Client: My target is a type II toxin-antitoxin system toxin of the RelE/ParE family, from Pseudomonadota: MTLEPVSGAAKRAFDKLPKDAKEDFAKALQDVMNGRTPSMDFNPLNDLGKGIKGVIELKINGSPAYRTVYVAKFNNKVYLLHAFTKTTNGVDKQAMSVVVKRYKEIPK

The starting nanobody is: QVQLVESGGGLVRTGGSLRLSCAASGSISSSMPMKWYRQAPGLQREWIATISPEGPVNYASSVEGRFTGSRENEETVYLYLNNLEPEDTAVYYCEVIDLEEGIRYWGQGTQVTVSS

Computed backbone of the complex, before any changes:
Amino acid sequence: MTLEPVSGAAKRAFDKLPKDAKEDFAKALQDVMNGRTPSMDFNPLNDLGKGIKGVIELKINGSPAYRTVYVAKFNNKVYLLHAFTKTTNGVDKQAMSVVVKRYKEIPK
Amino acid sequence: QVQLVESGGGLVRTGGSLRLSCAASGSISSSMPMKWYRQAPGLQREWIATISPEGPVNYASSVEGRFTGSRENEETVYLYLNNLEPEDTAVYYCEVIDLEEGIRYWGQGTQVTVSS
């Protein structure tokens, strides 16, 4: 599989992360590209709307915490959907809205 | 639809070892990763290891070199805890994830207590 930001906006979101966070996420995304489980903590995201499945959130915990969101089930690619700094302990509704929008932009 | 039972916890002295087991039953498949977490009193649940049906086990840096995860089959995983310290005292949880459906299943946990 190859890695592809679903859009320029998705690429820019990832590029805004601190260098160390990007390096850690890139290593985990490389595992996913090779068909392996990520080398860091991850969770599936649910409740994103009808027909939206297979969305995975990579997690860097701490202060600050970071997230990168991908889908790896279309076109033999890992689609990067979003990346962000976690600003709350609960669901980041604005970030999830972005994930849903960009999921729908995946070429099928 | 998936039930998980952790076992093997107990009281052990500093420097001791334990083997934890996690047995899954129900609608489990080879595409579902199994994970270990722990939660000490007053702290957040901490990821320890991810064990997939295939490939290497991934570990949190806090336990790498001391803890070893292994998989016997699709339904059973182990966590070997070595060189235990009082800071390893926690309830240890097993999780199975249906990545496609986004469903996480948890067991009730097994207590590990490390005395000085």

How does it sit?

Consultant: All structures and binding effects here are computed predictions, with no experimental measurement behind them. Numbering is sequential along each chain and follows no antibody scheme.

The binder's P33, K35, T50 and I97 gather around target F42. Target D41 takes a salt bridge from binder K35 and a hydrogen bond from framework Y37, while framework W47 covers target M40 and D41. CDR2 meets target T37 and S39. In CDR3, E100 and E101 pair with target K73 and K53, respectively.

Client: Binder S52 hydrogen-bonds to target T37. What does S to G at position 52 do?

Consultant: Predicted binding is unchanged, so the starting design remains the reference, the best so far on which each mutant is built. Glycine only grazes T37, suggesting that the bond is dispensable.

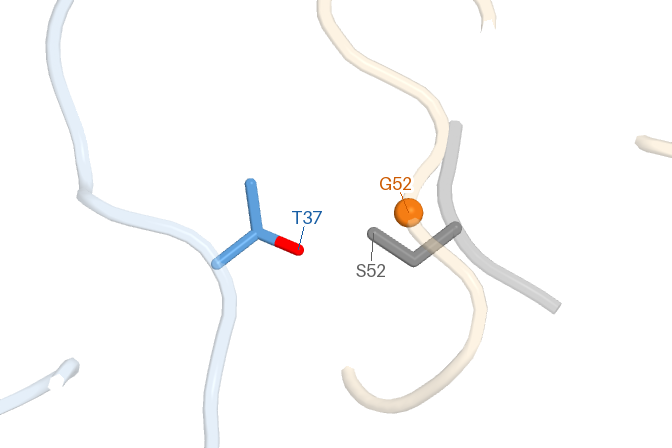
S to G at position 52 beside target T37, with the old side chain gray, the new one orange and target residues blue. Throughout, dashed lines are the polar contacts of just the one model drawn; the text goes by what most predictions agree on, which may be fewer bonds.

Client: In CDR1, P33 rests on target F42. What about P to V at position 33?

Consultant: Predicted binding is improved, and this mutant becomes the reference. Valine merely brushes target T37 and F42. Binder Y37 gains packing against target D41, while binder K35 loses its packing on F42. These contacts don't readily explain the gain, though removing proline may let the loop settle differently.

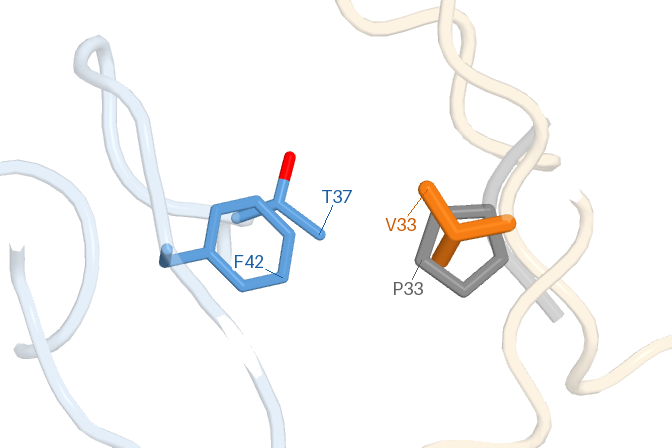
P to V at position 33, with target T37 and F42.

Client: And I to V at position 97 with L to H at position 99? These CDR3 residues currently touch target P44 and F42, respectively.

Consultant: The pair reduces predicted binding. V97 keeps target P44, but H99 lies against target I56, and binder T50 also loses its packing on F42. Poorer nonpolar cover for that ring may be responsible, although neither substitution is isolated.

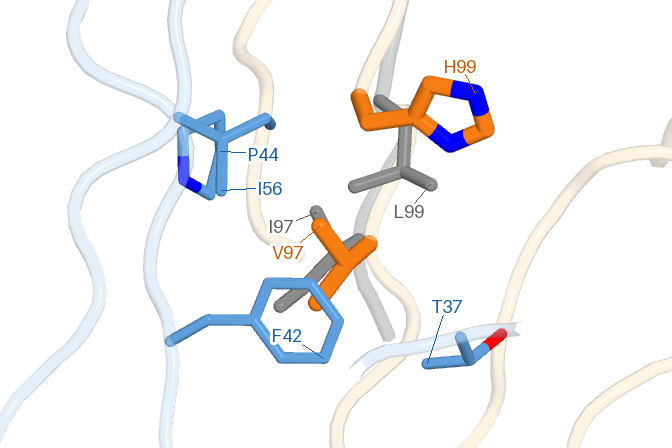
I to V at position 97 and L to H at position 99, with target T37, F42, P44 and I56.

Client: What about V to H at position 33 plus R to E at position 104? V33 brushes target T37 and F42; R104, in CDR3, bonds to target N43 and leans on N43 and P44.

Consultant: Predicted binding stays level. H33 contacts target T37, and E104 preserves the N43 bond and P44 contact, so a positive charge at 104 seems unnecessary. Neither substitution is kept.

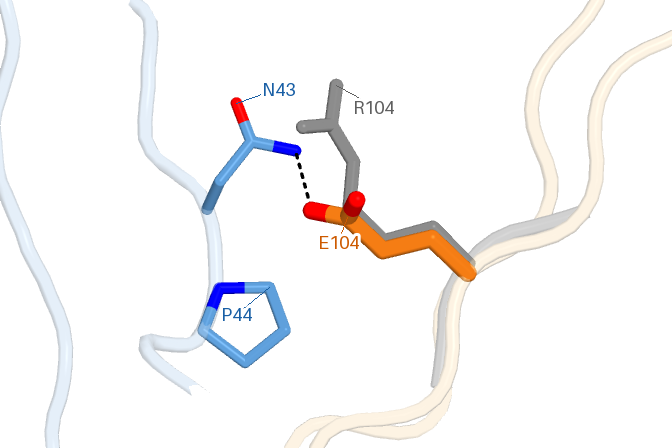
R to E at position 104, with target N43 and P44.

Client: In CDR2, T50 touches target F42 and S52 bonds to target T37. How does T to M at position 50 with S to H at position 52 fare?

Consultant: Predicted binding is reduced. Both contacts persist and M50 adds target M40, but binder W47 loses M40 and binder Y37 lets go of target D41. The bulkier side chains may push the framework away from its partners.

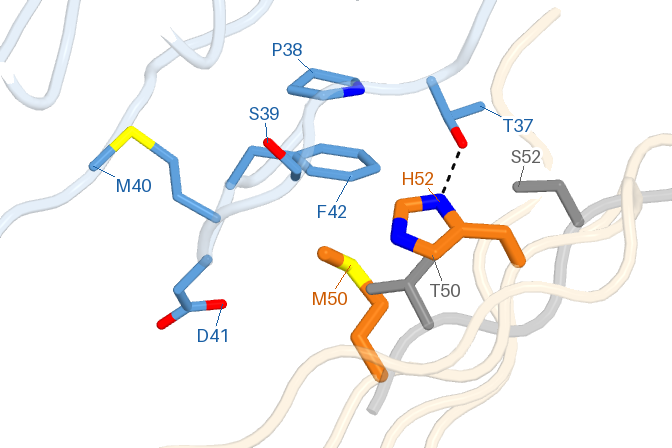
T to M at position 50 and S to H at position 52, with target T37 through F42.

Client: I28, in CDR1, has no stable target contact. What happens with I to L at position 28?

Consultant: There is no real change in predicted binding. Leucine also stays off the target, and the contacts CDR3 gains with target F42, G54 and I56 bring no evident benefit.

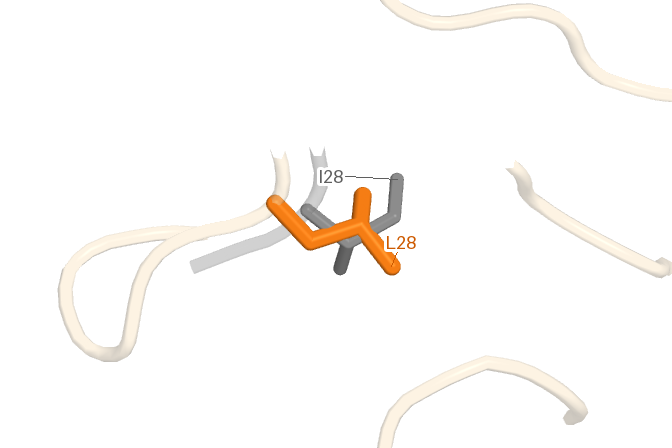
I to L at position 28, with no target residue near enough to draw.

Client: What about E to L at position 101, where the glutamate forms a salt bridge with target K53?

Consultant: That reduces predicted binding. Leucine only skims target N46, so it probably gives up a charge pair without finding nonpolar packing in return.

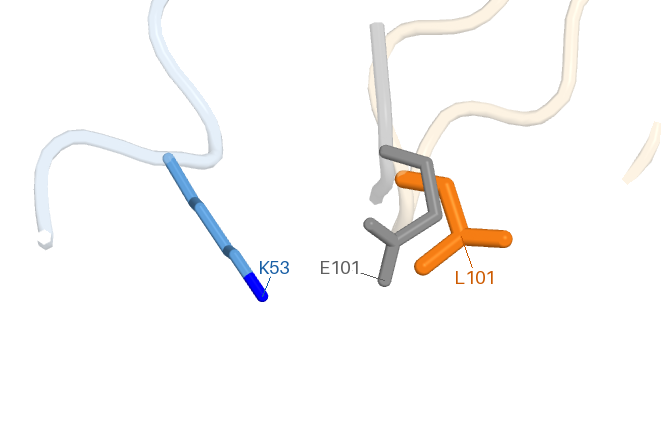
E to L at position 101, with target K53.

Client: Suppose E to L at position 101 comes with P to I at position 56, a CDR2 residue lying against target R36?

Consultant: Predicted binding is again reduced. Neither new side chain holds a target contact, and binder S52 loses its bond to target T37. The substitution at 101 could account for this alone, leaving the isoleucine's effect uncertain.

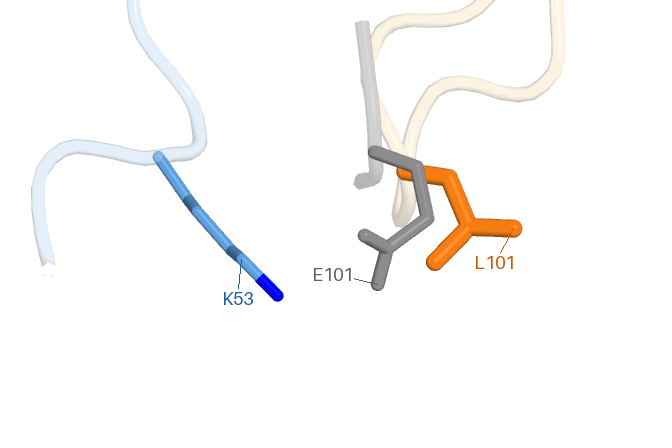
E to L at position 101 in the double mutant, with target K53.

Client: N58, in CDR2, bonds to the backbone of target P38 and touches S39; binder I97 touches target P44. What of N to Y at position 58 with I to V at position 97?

Consultant: Together they improve predicted binding, and both join V33 in the reference. Tyrosine lies across target P38 and S39, and V97 retains P44. Binder V33 now packs against target T37 and F42, and binder K35 against F42, although binder Y37 loses target D41 and binder T50 loosens from F42. A broad aromatic face may suit this loop, but neither substitution can take sole credit.

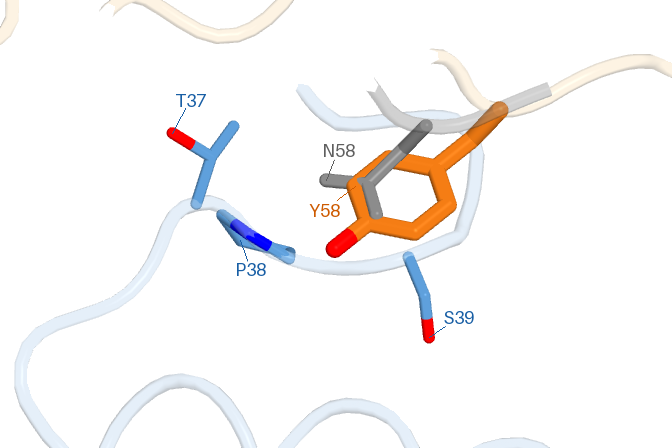
N to Y at position 58, with target T37, P38 and S39.

Client: The backbone of G102, in CDR3, bonds to target N46. What does G to S at position 102 give?

Consultant: It leaves predicted binding unchanged. Serine bonds to the backbone of target G54 instead, plausibly an even exchange, and the reference keeps glycine.

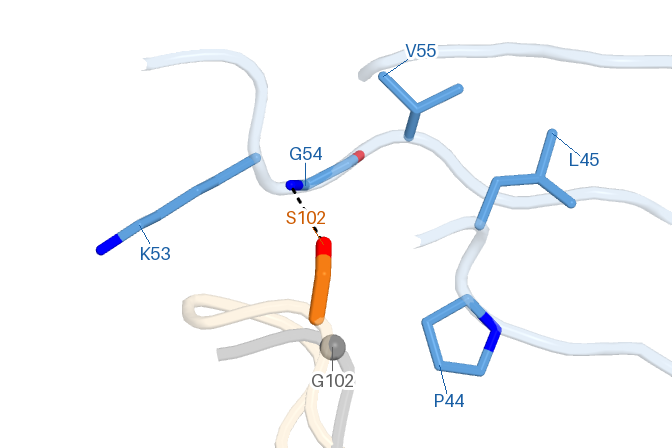
G to S at position 102, with target P44, L45, K53, G54 and V55.

Client: E54, in CDR2, lies against target R36 and T37, hydrogen-bonding to T37's backbone and side chain. What about E to D at position 54?

Consultant: Predicted binding is reduced. Aspartate hardly reaches R36, the T37 bonds disappear, and binder S52 loses its packing on T37. The charge is the same, so being one carbon shorter is the likely problem.

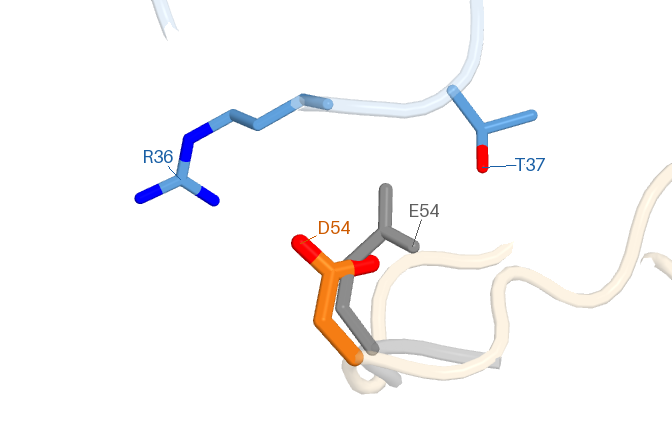
E to D at position 54, with target R36 and T37.

Client: And E to Y at position 54 with G to L at position 102, replacing the residues bonded to target T37 and N46?

Consultant: Predicted binding is greatly reduced. Tyrosine finds no lasting partner. L102 keeps the backbone bond to N46 and touches target P44 and G54, but binder V33 and L99 come off target F42, and binder E101 loses target K53. Disruption across all three CDRs may explain the size of the drop.

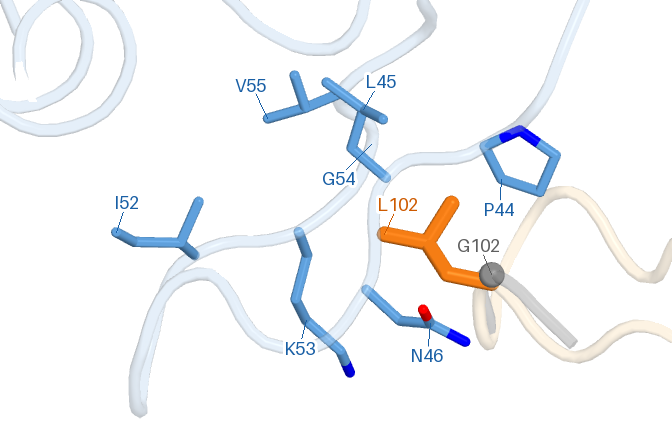
G to L at position 102, with target residues including P44, N46, K53 and G54.

Client: At the same two sites, what about E to R at position 54 with G to E at position 102?

Consultant: Predicted binding is about unchanged, so the reference stands. Arginine also lacks a stable partner, and the same F42 contacts and K53 bridge are lost. However, E102 touches target P44 and K53, keeps the N46 bond and adds one to target G54's backbone, while binder Y37 regains target D41. These gains may offset the losses.

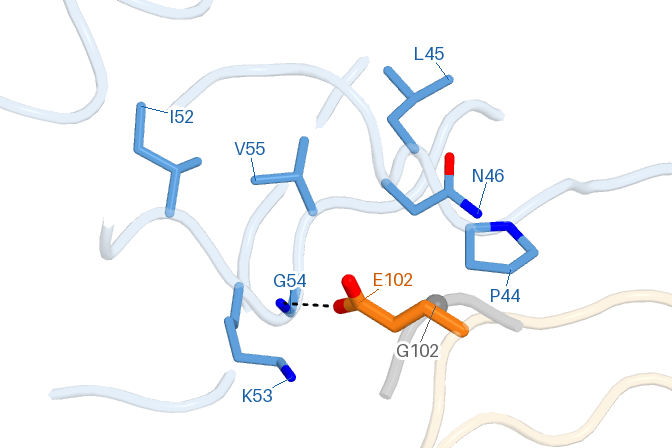
G to E at position 102, with target residues including P44, N46, K53 and G54.

Client: What does E to G at position 54 do alone, given the glutamate's contacts with target R36 and T37?

Consultant: This mutant has reduced predicted binding. Glycine makes no lasting contact, binder V33 and S52 lose packing on T37, and V33 also leaves target F42. The glutamate seems to help seat its neighbors.

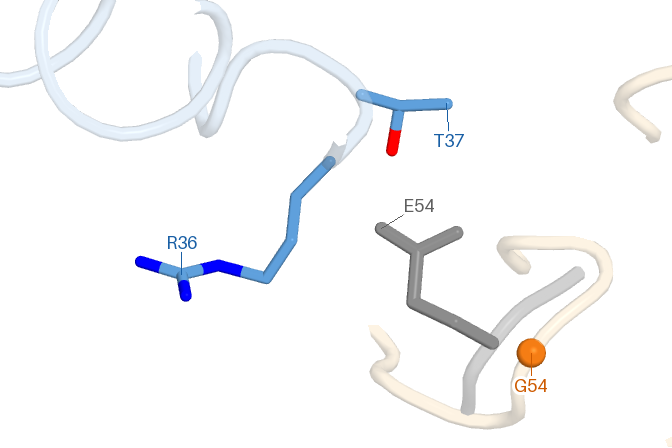
E to G at position 54, with target R36 and T37.

Client: Binder S52 now rests on target T37, and binder L99 on target F42. How about S to T at position 52 with L to P at position 99?

Consultant: Predicted binding holds steady, and neither is kept. Threonine maintains the T37 contact, while proline lightly touches target P44, G54 and I56. A new bond between the backbones of binder E100 and target G54 may compensate for the missing leucine.

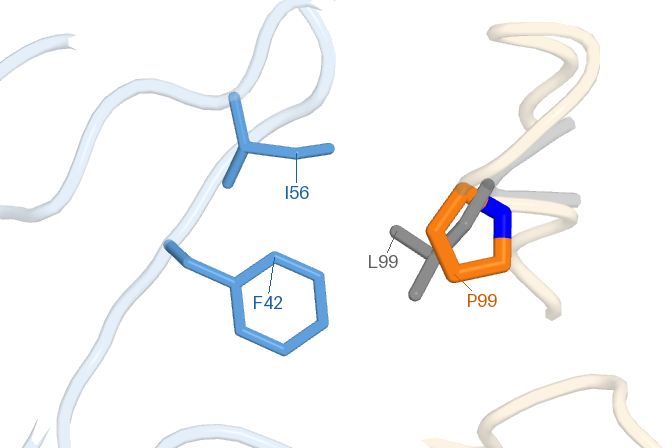
L to P at position 99, with target F42 and I56.

Client: Binder T50 grazes target T37 and F42, and binder E101 pairs with target K53. What follows from T to L at position 50 with E to R at position 101?

Consultant: Predicted binding is reduced. L50 packs against F42, but R101 has no steady partner. The binder's K35, W47 and Y58 lose packing on target F42, M40 and P38, respectively. Crowding at 50 and a positive charge near K53 are both plausible causes.

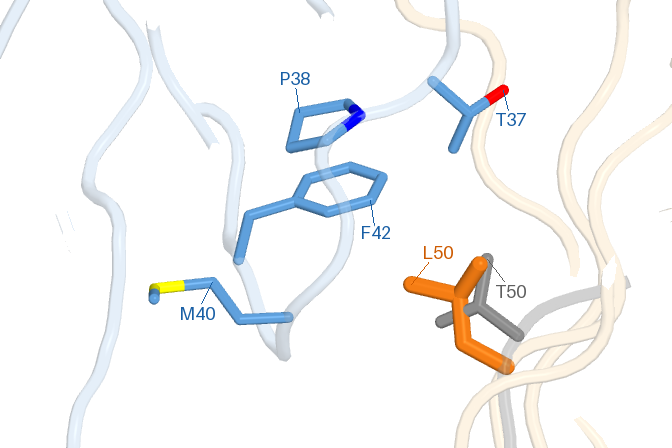
T to L at position 50, with target T37, P38, M40 and F42.

Client: Binder R104 bonds to target N43 and leans on N43 and P44. What about R to N at position 104?

Consultant: Predicted binding is improved, making this the reference. Asparagine keeps P44 and bonds to target N46. The binder's V97 and L99 gain target F42 and I56, respectively, and binder Y37 bonds to target D41 again, although binder E101 loses its bridge to target K53. The compact amide may let CDR3 fit more closely.

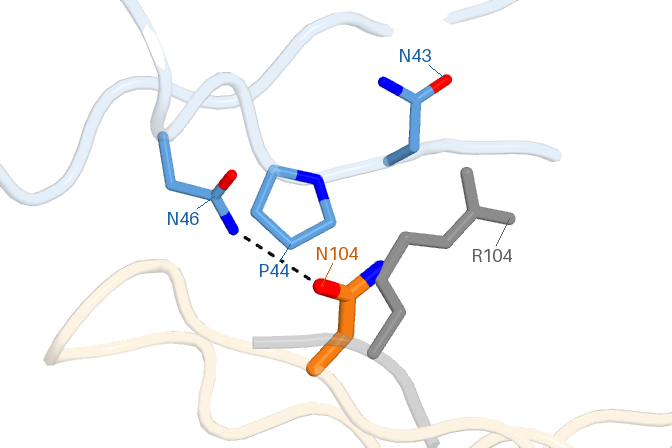
R to N at position 104, with target N43, P44 and N46.

Client: And E to D at position 54 with V to I at position 97? E54 touches target R36 and bonds to T37, while V97 contacts target F42 and P44.

Consultant: The combination reduces predicted binding. Isoleucine keeps both contacts, but aspartate only brushes R36 and T37. Binder V33 loses F42, and framework Q44 loses a bond to target N89. Aspartate is the likelier cause, since it is also unfavorable alone.

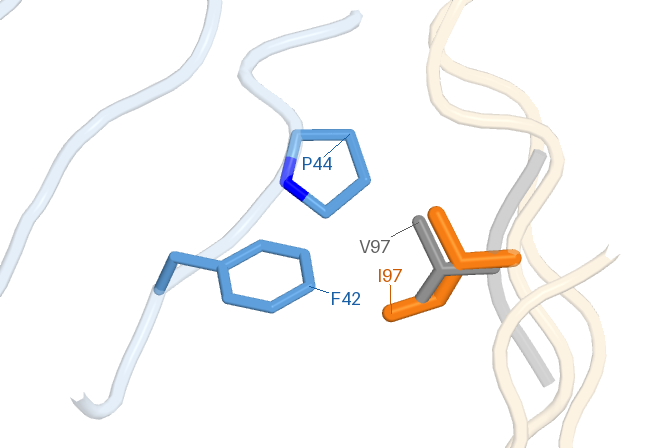
V to I at position 97, with target F42 and P44.

Client: Which design is best overall?

Consultant: The one combining P to V at position 33, N to Y at position 58, I to V at position 97 and R to N at position 104. Its predicted binding is greatly improved over the start, and its interface is modelled with confidence.

Its sequence is: QVQLVESGGGLVRTGGSLRLSCAASGSISSSMVMKWYRQAPGLQREWIATISPEGPVYYASSVEGRFTGSRENEETVYLYLNNLEPEDTAVYYCEVVDLEEGINYWGQGTQVTVSS

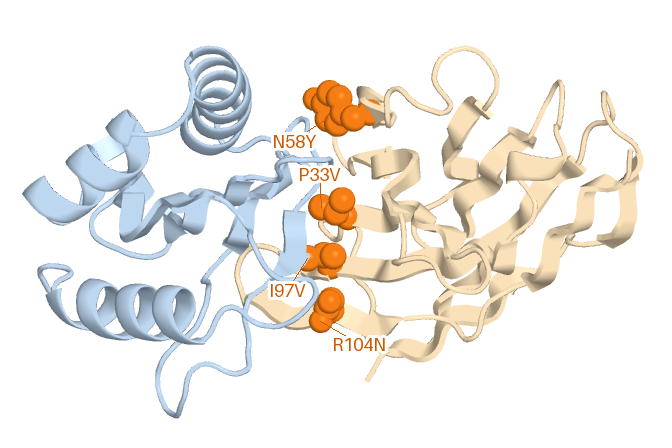
The whole final complex, with the target pale blue, the binder pale orange and side chains that differ from the start as orange spheres.

Client: What does this target want from a binder?

Consultant: The predictions favor modest nonpolar side chains around target F42, P44 and I56, supplied by binder V33, V97 and L99. Beside them, binder K35 and Y37 give target D41 a positive charge and a hydrogen bond, while binder W47 covers target M40.

Along target R36 to S39, they favor a glutamate at binder position 54, long enough to bond to target T37. Tyrosine at binder position 58 also fits, though its benefit appears only together with V97. At binder position 104, they prefer a compact, neutral amide reaching target P44 and N46. Glutamate is preferred at binder position 101, even though its salt bridge is absent from the best design.

They argue against shortening binder E54 or putting leucine at 101. With less certainty, because those substitutions come in pairs, they also discourage bulk at binder position 50, histidine at 99, arginine at 101, and especially tyrosine at 54 combined with leucine at 102.